Side-chain changes in a minibinder against a DUF2383 domain-containing protein

The target was a DUF2383 domain-containing protein from Acidobacteriota.

Target sequence: MDENNVISVVENLIETNRDGQKGYKDAAEHVKRPDLKTYFNEQSMERGRFAMELQAELAKLGKPDKKVSGSAGGAMHRAWIDTKVALGGGDKTILESVEAGEDDAKDTYNKALSGNLPETVKAMVQRQAASVQRAHDKVRDLRDQAKAAA

Starting binder sequence: SLFLDLVFEQFRRYFRKIFGMSHEDRIAAAESMIKEFSEDAKKNGASKKDKKVVEALDKAFKALAEVDFPDPDELDDLVEKFLDKLRRYLKS

Predicted complex (target, then binder):
Amino acid sequence: MDENNVISVVENLIETNRDGQKGYKDAAEHVKRPDLKTYFNEQSMERGRFAMELQAELAKLGKPDKKVSGSAGGAMHRAWIDTKVALGGGDKTILESVEAGEDDAKDTYNKALSGNLPETVKAMVQRQAASVQRAHDKVRDLRDQAKAAA
Amino acid sequence: SLFLDLVFEQFRRYFRKIFGMSHEDRIAAAESMIKEFSEDAKKNGASKKDKKVVEALDKAFKALAEVDFPDPDELDDLVEKFLDKLRRYLKS
Repeated sequence: MDENNVISVVENLIETNRDGQKGYKDAAEHVKRPDLKTYFNEQSMERGRFAMELQAELAKLGKPDKKVSGSAGGAMHRAWIDTKVALGGGDKTILESVEAGEDDAKDTYNKALSGNLPETVKAMVQRQAASVQRAHDKVRDLRDQAKAAA
Repeated sequence: SLFLDLVFEQFRRYFRKIFGMSHEDRIAAAESMIKEFSEDAKKNGASKKDKKVVEALDKAFKALAEVDFPDPDELDDLVEKFLDKLRRYLKS
């Protein structure tokens, strides 16, 4: 994989993790259940750490000052979540929206791993992908529990 | 409602206008527009639903203030999708 392609993949993963960081923080601020609030804050912090790890790789690839923020699509997704909450949505609604965002993050990681990443970058991305997969599965289960209790 | 139609059209016009504006100018324009929406809602005896719509649009403005926009066509698509979702949700 050429160097420009690796830079593009890393930038996309940073963007995904900034969206995840902001998404989990927003969700934590709106959920009512204290266990969800705690878990979402933990996940927000973890996505921030992933973004920082990836930023360090971007610096090694010759882009030490490149700033990668979240996407406009992620921002609109969060605005839509906030809208549903303002219109009466509860923890089930928030969990559904978080799970949809995690589907996107999972797919982004899987696409990144389908390419030929350098071994040092690949190992980090594999570890992060495993964490994203576990978070996705947990959020899905929590959503299903909230759905059954309704 | 007539209020929702006018507010949605002004929201669309904002996003068509802001391409090329500085971050600070976008925020100032959005704040001015939300203030106008709120005043129009009070003047016309706004429902709880109308007030929630203004709140929703304010959240959209604030969320987008922190990101660089991709290109005008992508921004238009995001805005139209958001407004379509909001309109459908309010009808249900």

Every structure and outcome described here is a model's prediction, plausible but never checked by experiment.

We began with A60->Y, in the binder's third helix, and the predicted effect was strongly negative. The alanine had only grazed target A79, and with tyrosine the model could no longer place the binder reliably. There was probably too little room for a ring.

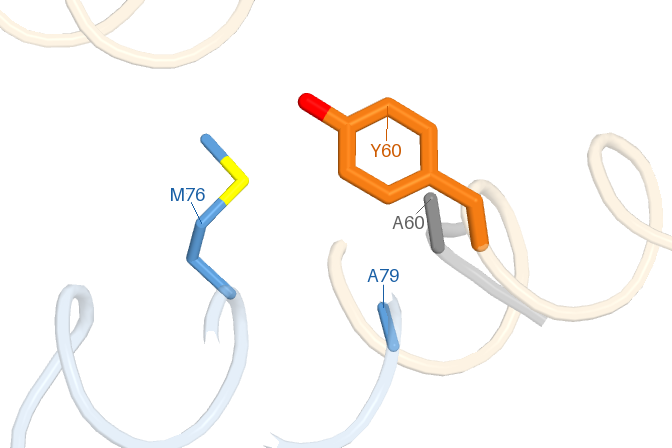
A60->Y near target M76 and A79, with the old side chain in gray, the new one in orange and target residues in blue. These views use one predicted model apiece and draw its polar contacts as dashes; only those that persist from model to model count as bonds in the text.

Round two, F82->M in the fourth helix, gave a much poorer predicted binder. The phenylalanine had rested against target M76, A79 and W80, whereas the methionine variant had no dependable docking. Methionine is also hydrophobic, but a flexible chain may be a poor substitute for a flat, rigid ring.

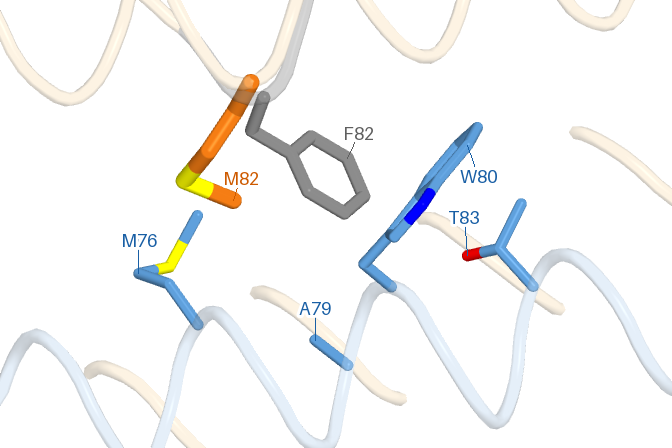
F82->M, laid onto the earlier design's pose, with target M76, A79, W80 and T83.

With K59->D, in the third helix, predicted affinity decreased sharply. The lysine had lain against target D82, and without it the binding arrangement became uncertain. Putting one acid beside another plausibly turned attraction into repulsion.

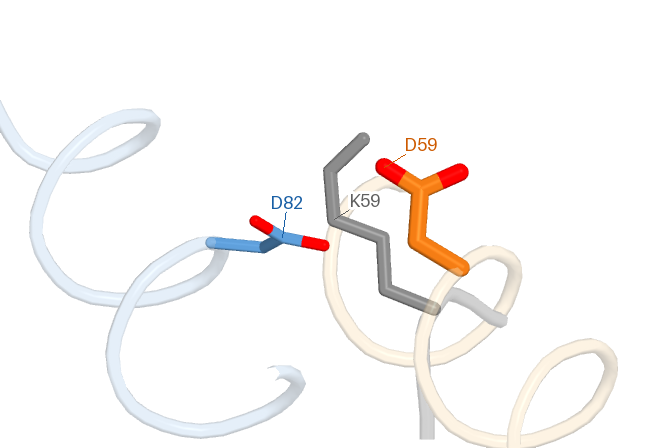
K59->D beside target D82.

Next came F15->M + A63->I + D71->E, and predicted binding was improved. Binder positions 15, in the first helix, and 71, in a loop, had no lasting contact with the target before or after. In the third helix, A63 had just brushed target A75, while I63 leaned on target A79 and D82. Binder L64 also gained target A79 and binder F82 gained T83, though binder K59 and L78 lost D82 and G73, respectively. The isoleucine may have filled spare space, but the changes came together, so none could claim the credit. This design became the incumbent, the best so far and the base for further changes.

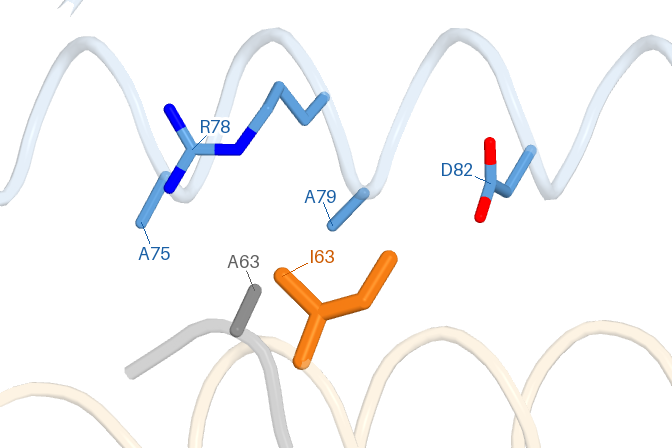
A63->I with target A75, R78, A79 and D82.

L78->V, in the fourth helix, increased predicted affinity and was carried forward. Both leucine and valine touched target M76, so the differences lay elsewhere. Binder I63 reached target R78 and binder K81 reached M76, while binder V67 and F69 let go of target A75 and A72. Perhaps the shorter side chain let the helices settle differently, though the contacts offered no clear explanation.

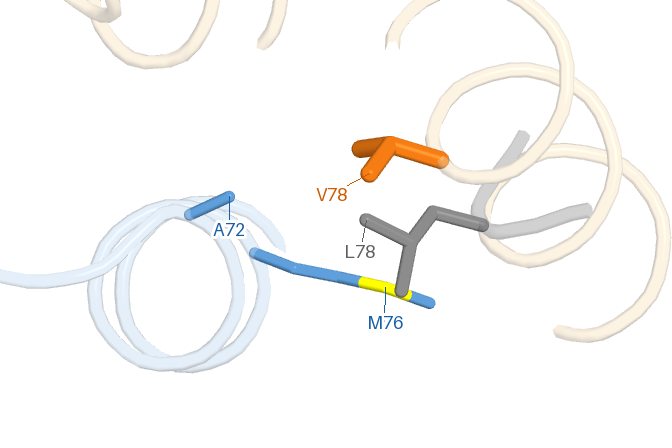
L78->V with target A72 and M76.

Round six combined K52->F + F82->T + L90->V, and this design was predicted to bind far more weakly. Binder K52, in the third helix, had skimmed target A86 and L87. In the fourth, L90 had skimmed L87, and F82 had covered target A79, W80 and T83. Afterwards no trustworthy complex emerged. Trading the ring for a small polar threonine was a natural suspect, but that change was not tested alone.

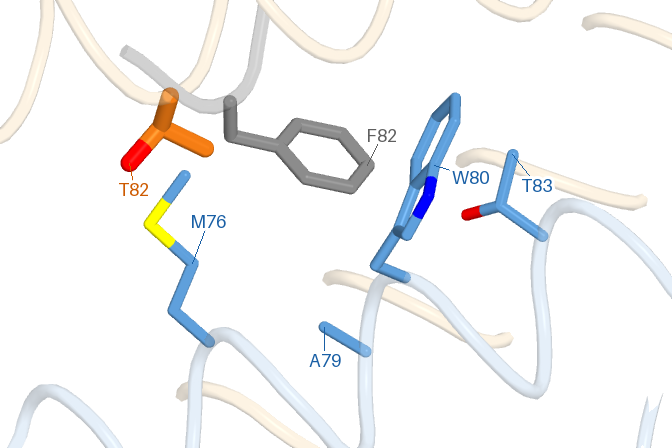
F82->T, laid onto the earlier design's pose, with target M76, A79, W80 and T83.

For L86->D, in the fourth helix, the predicted effect was severely negative. Leucine had sat against target W80, and the aspartate variant found no settled position on the target. Burying a charge beside that ring would probably cost hydration with little in return.

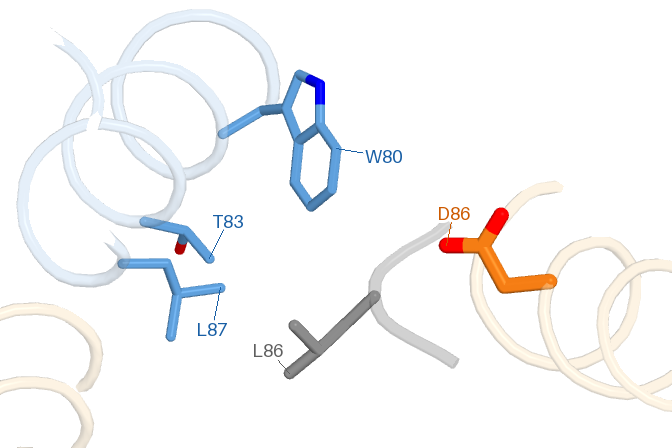
L86->D, laid onto the earlier design's pose, with target W80, T83 and L87.

Then L64->W, in the third helix, greatly reduced predicted binding. Tryptophan kept the leucine's contacts with target A75, M76 and A79, and even added a hydrogen bond to the backbone of A75. Target A72 exchanged binder V67 for F69 and E74. The contacts alone did not explain the loss, although that reshuffling suggested the double ring was too bulky.

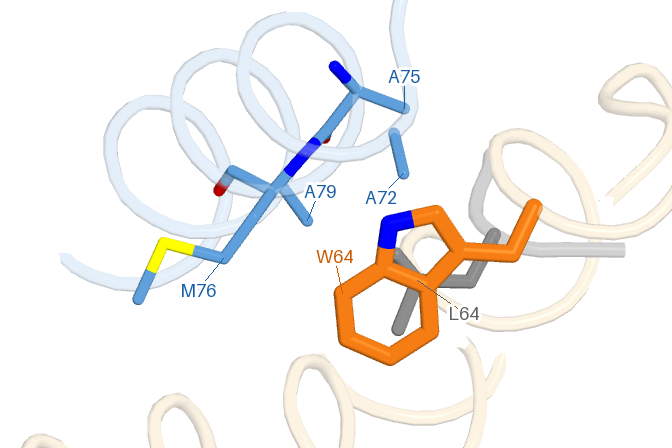
L64->W with target A72, A75, M76 and A79.

Predicted binding was essentially unchanged by V53->I, in the third helix. Like valine, isoleucine made only glancing contact with target L87, so the extra carbon apparently added little. The incumbent kept its valine.

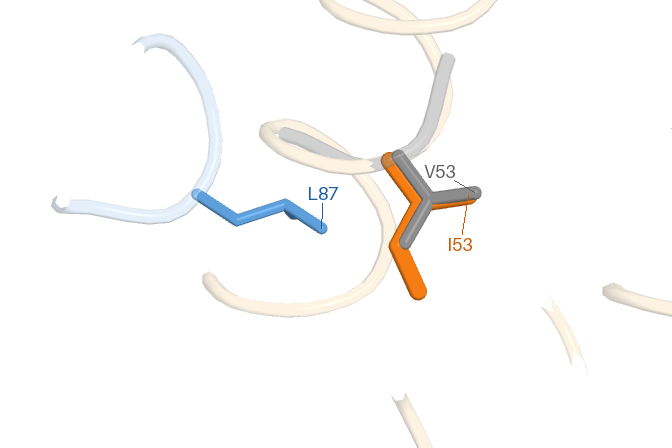
V53->I beside target L87.

At the same position, V53->Y made a far poorer predicted binder. Tyrosine pressed more fully against target L87, and binder A56 reached that residue too, but binder K81 lost target M76. A site that tolerated isoleucine may have been unable to take a large ring without disturbing the fit elsewhere.

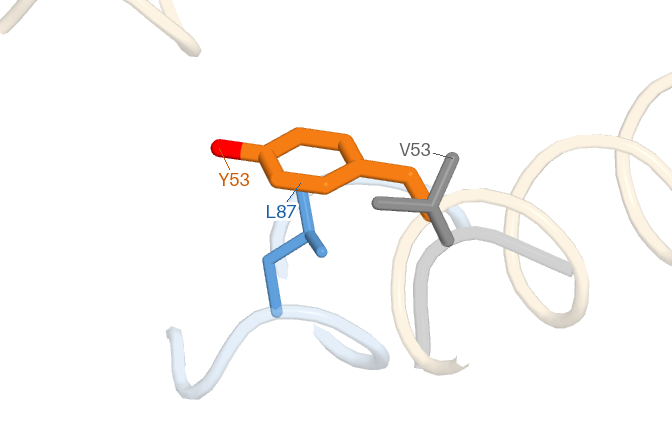
V53->Y beside target L87.

Round eleven was L64->E, and predicted affinity decreased steeply. Where leucine had covered target A75, M76 and A79, glutamate left the model unsure how the proteins met. Those nonpolar side chains offered no partner for a charge, which was the likely problem.

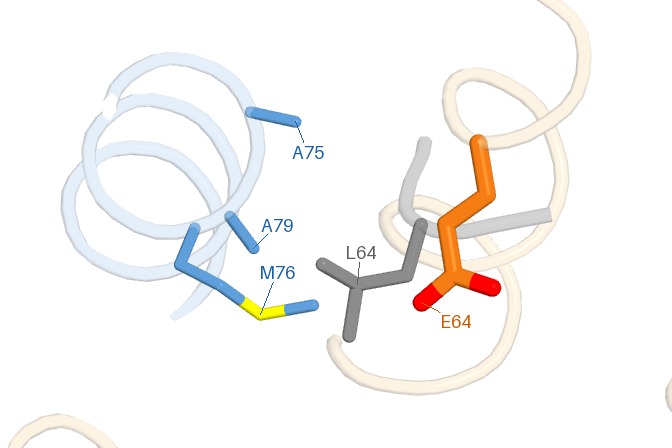
L64->E with target A75, M76 and A79.

The variant A56->Y, in the third helix, was predicted to bind much more weakly. Alanine had nestled against target T83, and tyrosine yielded no reliable complex. As at position 60, the helices probably approached too closely to admit a ring.

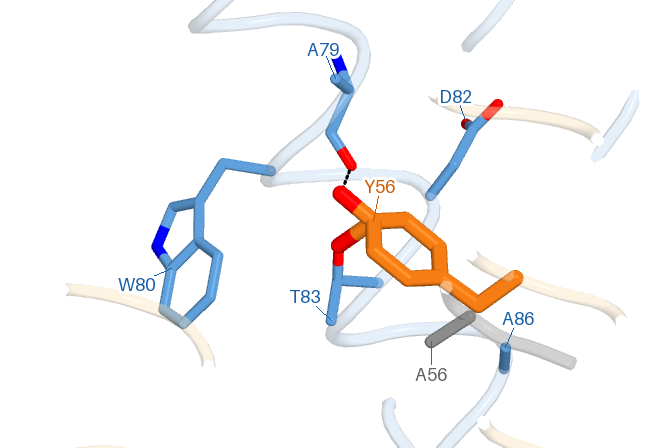
A56->Y with target A79, W80, D82, T83 and A86.

With F82->W, predicted binding was heavily reduced. The phenylalanine's fit against target A79, W80 and T83 gave way to an uncertain docking. Taken with the methionine result, this suggested that neither hydrophobicity nor aromatic character was enough, and that the site needed phenylalanine's size and shape.

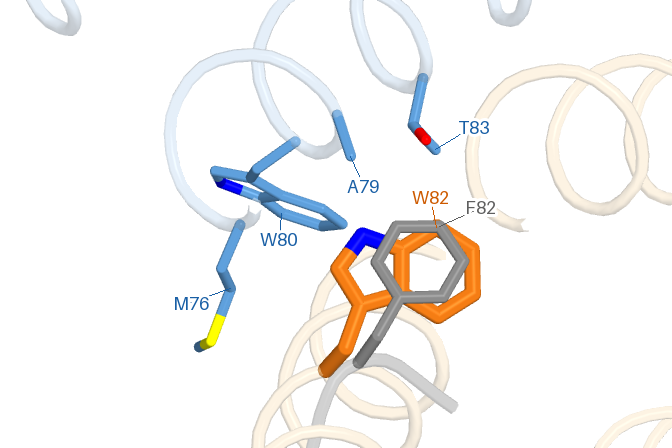
F82->W with target M76, A79, W80 and T83.

The predicted effect of I63->T was negative, though less drastically so. Isoleucine had by now been touching target A75, R78, A79 and D82. Threonine kept R78 and A79, lost A75 and formed a hydrogen bond with D82. Binder K59 also hydrogen-bonded to target H30, and binder F69 regained A72. The new polar bonds apparently did not repay the lost hydrophobic surface.

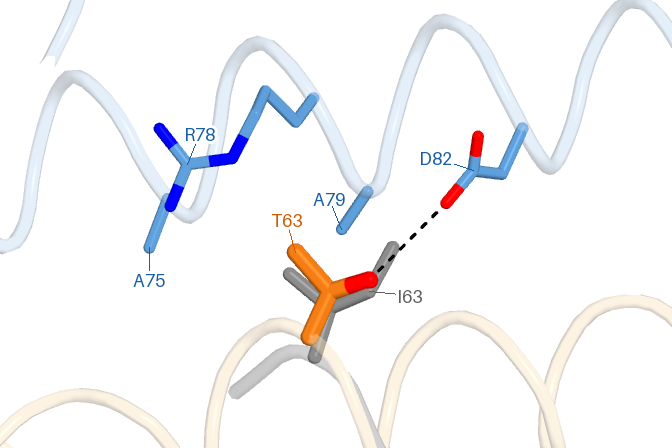
I63->T with target A75, R78, A79 and D82.

K85->I, in the fourth helix, produced a much poorer predicted binder. Lysine had stretched along target M76 and W80, and with isoleucine the binder could not be positioned with any certainty. Lysine's long chain can lie across a ring while its charge stays in water, something a short, branched residue presumably could not reproduce.

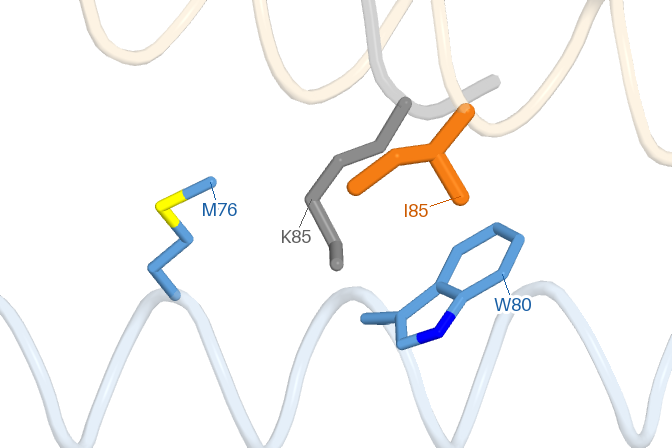
K85->I with target M76 and W80.

After L86->F, predicted binding stayed about level. Leucine had contacted target W80, whereas phenylalanine met T83 and L87, seemingly an even trade. Set beside the aspartate result, this implied a need for a hydrophobic residue with some freedom of shape. The incumbent retained leucine.

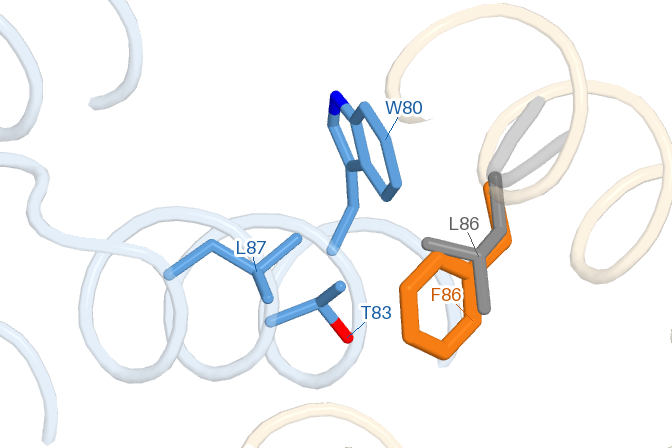
L86->F with target W80, T83 and L87.

L64->F gave a better predicted binder and became the incumbent. Phenylalanine touched the same target residues as leucine: A75, M76 and A79. Binder E55 gained target A86, while binder I63 lost D82 and binder K81 lost M76. A single ring plausibly covered this nonpolar patch more fully than leucine, without tryptophan's bulk or glutamate's charge.

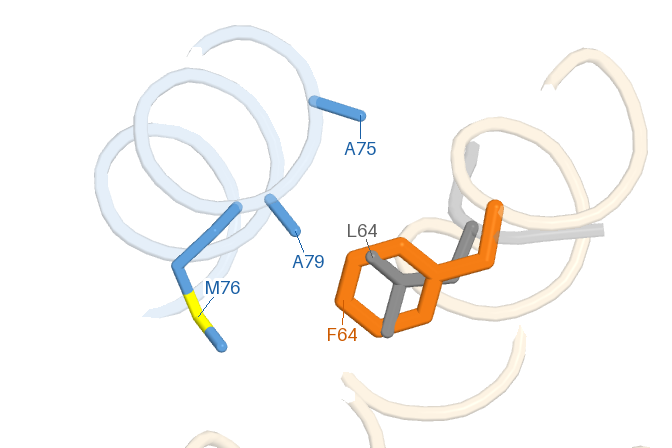
L64->F with target A75, M76 and A79.

That design was the best overall. It carried F15->M + A63->I + L64->F + D71->E + L78->V, had a confidently modelled interface, and was predicted to bind far more tightly than the starting design.

Final binder sequence: SLFLDLVFEQFRRYMRKIFGMSHEDRIAAAESMIKEFSEDAKKNGASKKDKKVVEALDKAFKIFAEVDFPEPDELDDVVEKFLDKLRRYLKS

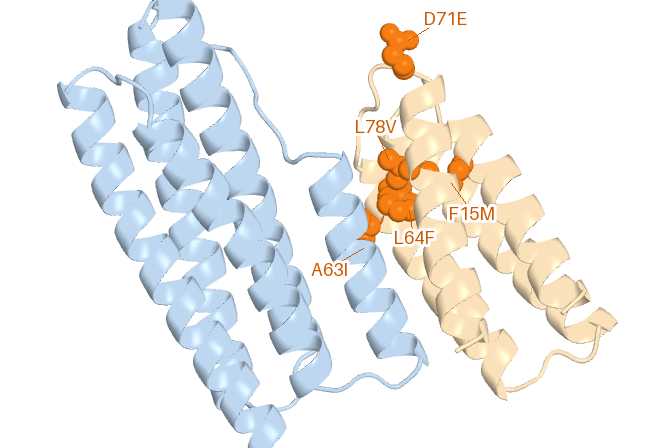
The whole final complex, with the target in pale blue, the binder in pale orange and the side chains that differ from the start as orange spheres.

So what did this target want? The predictions favored well-fitted hydrophobic side chains from the binder's third and fourth helices, set against the target's helical surface from A72 to L87. Phenylalanine was preferred at binder position 82, against target M76, A79, W80 and T83, and at position 64, against A75, M76 and A79. Isoleucine did better than threonine at 63, valine did better than leucine at 78, and 86 accepted leucine or phenylalanine. Binder V67 touched target A72, and Y89 and L90 covered the L87 end, though none of these was varied alone.

The predictions also favored keeping lysine at binder position 59, near target D82 and H30, and at 85, along target W80, with small residues at 56 and 60 and valine or isoleucine at 53. They argued against acids at 59, 64 and 86, tyrosine at 53, 56 and 60, and tryptophan at 64 and 82. Extra hydrogen bonds did not rescue the variants that gained them, and matching each side chain's size and polarity to its site appeared to matter more.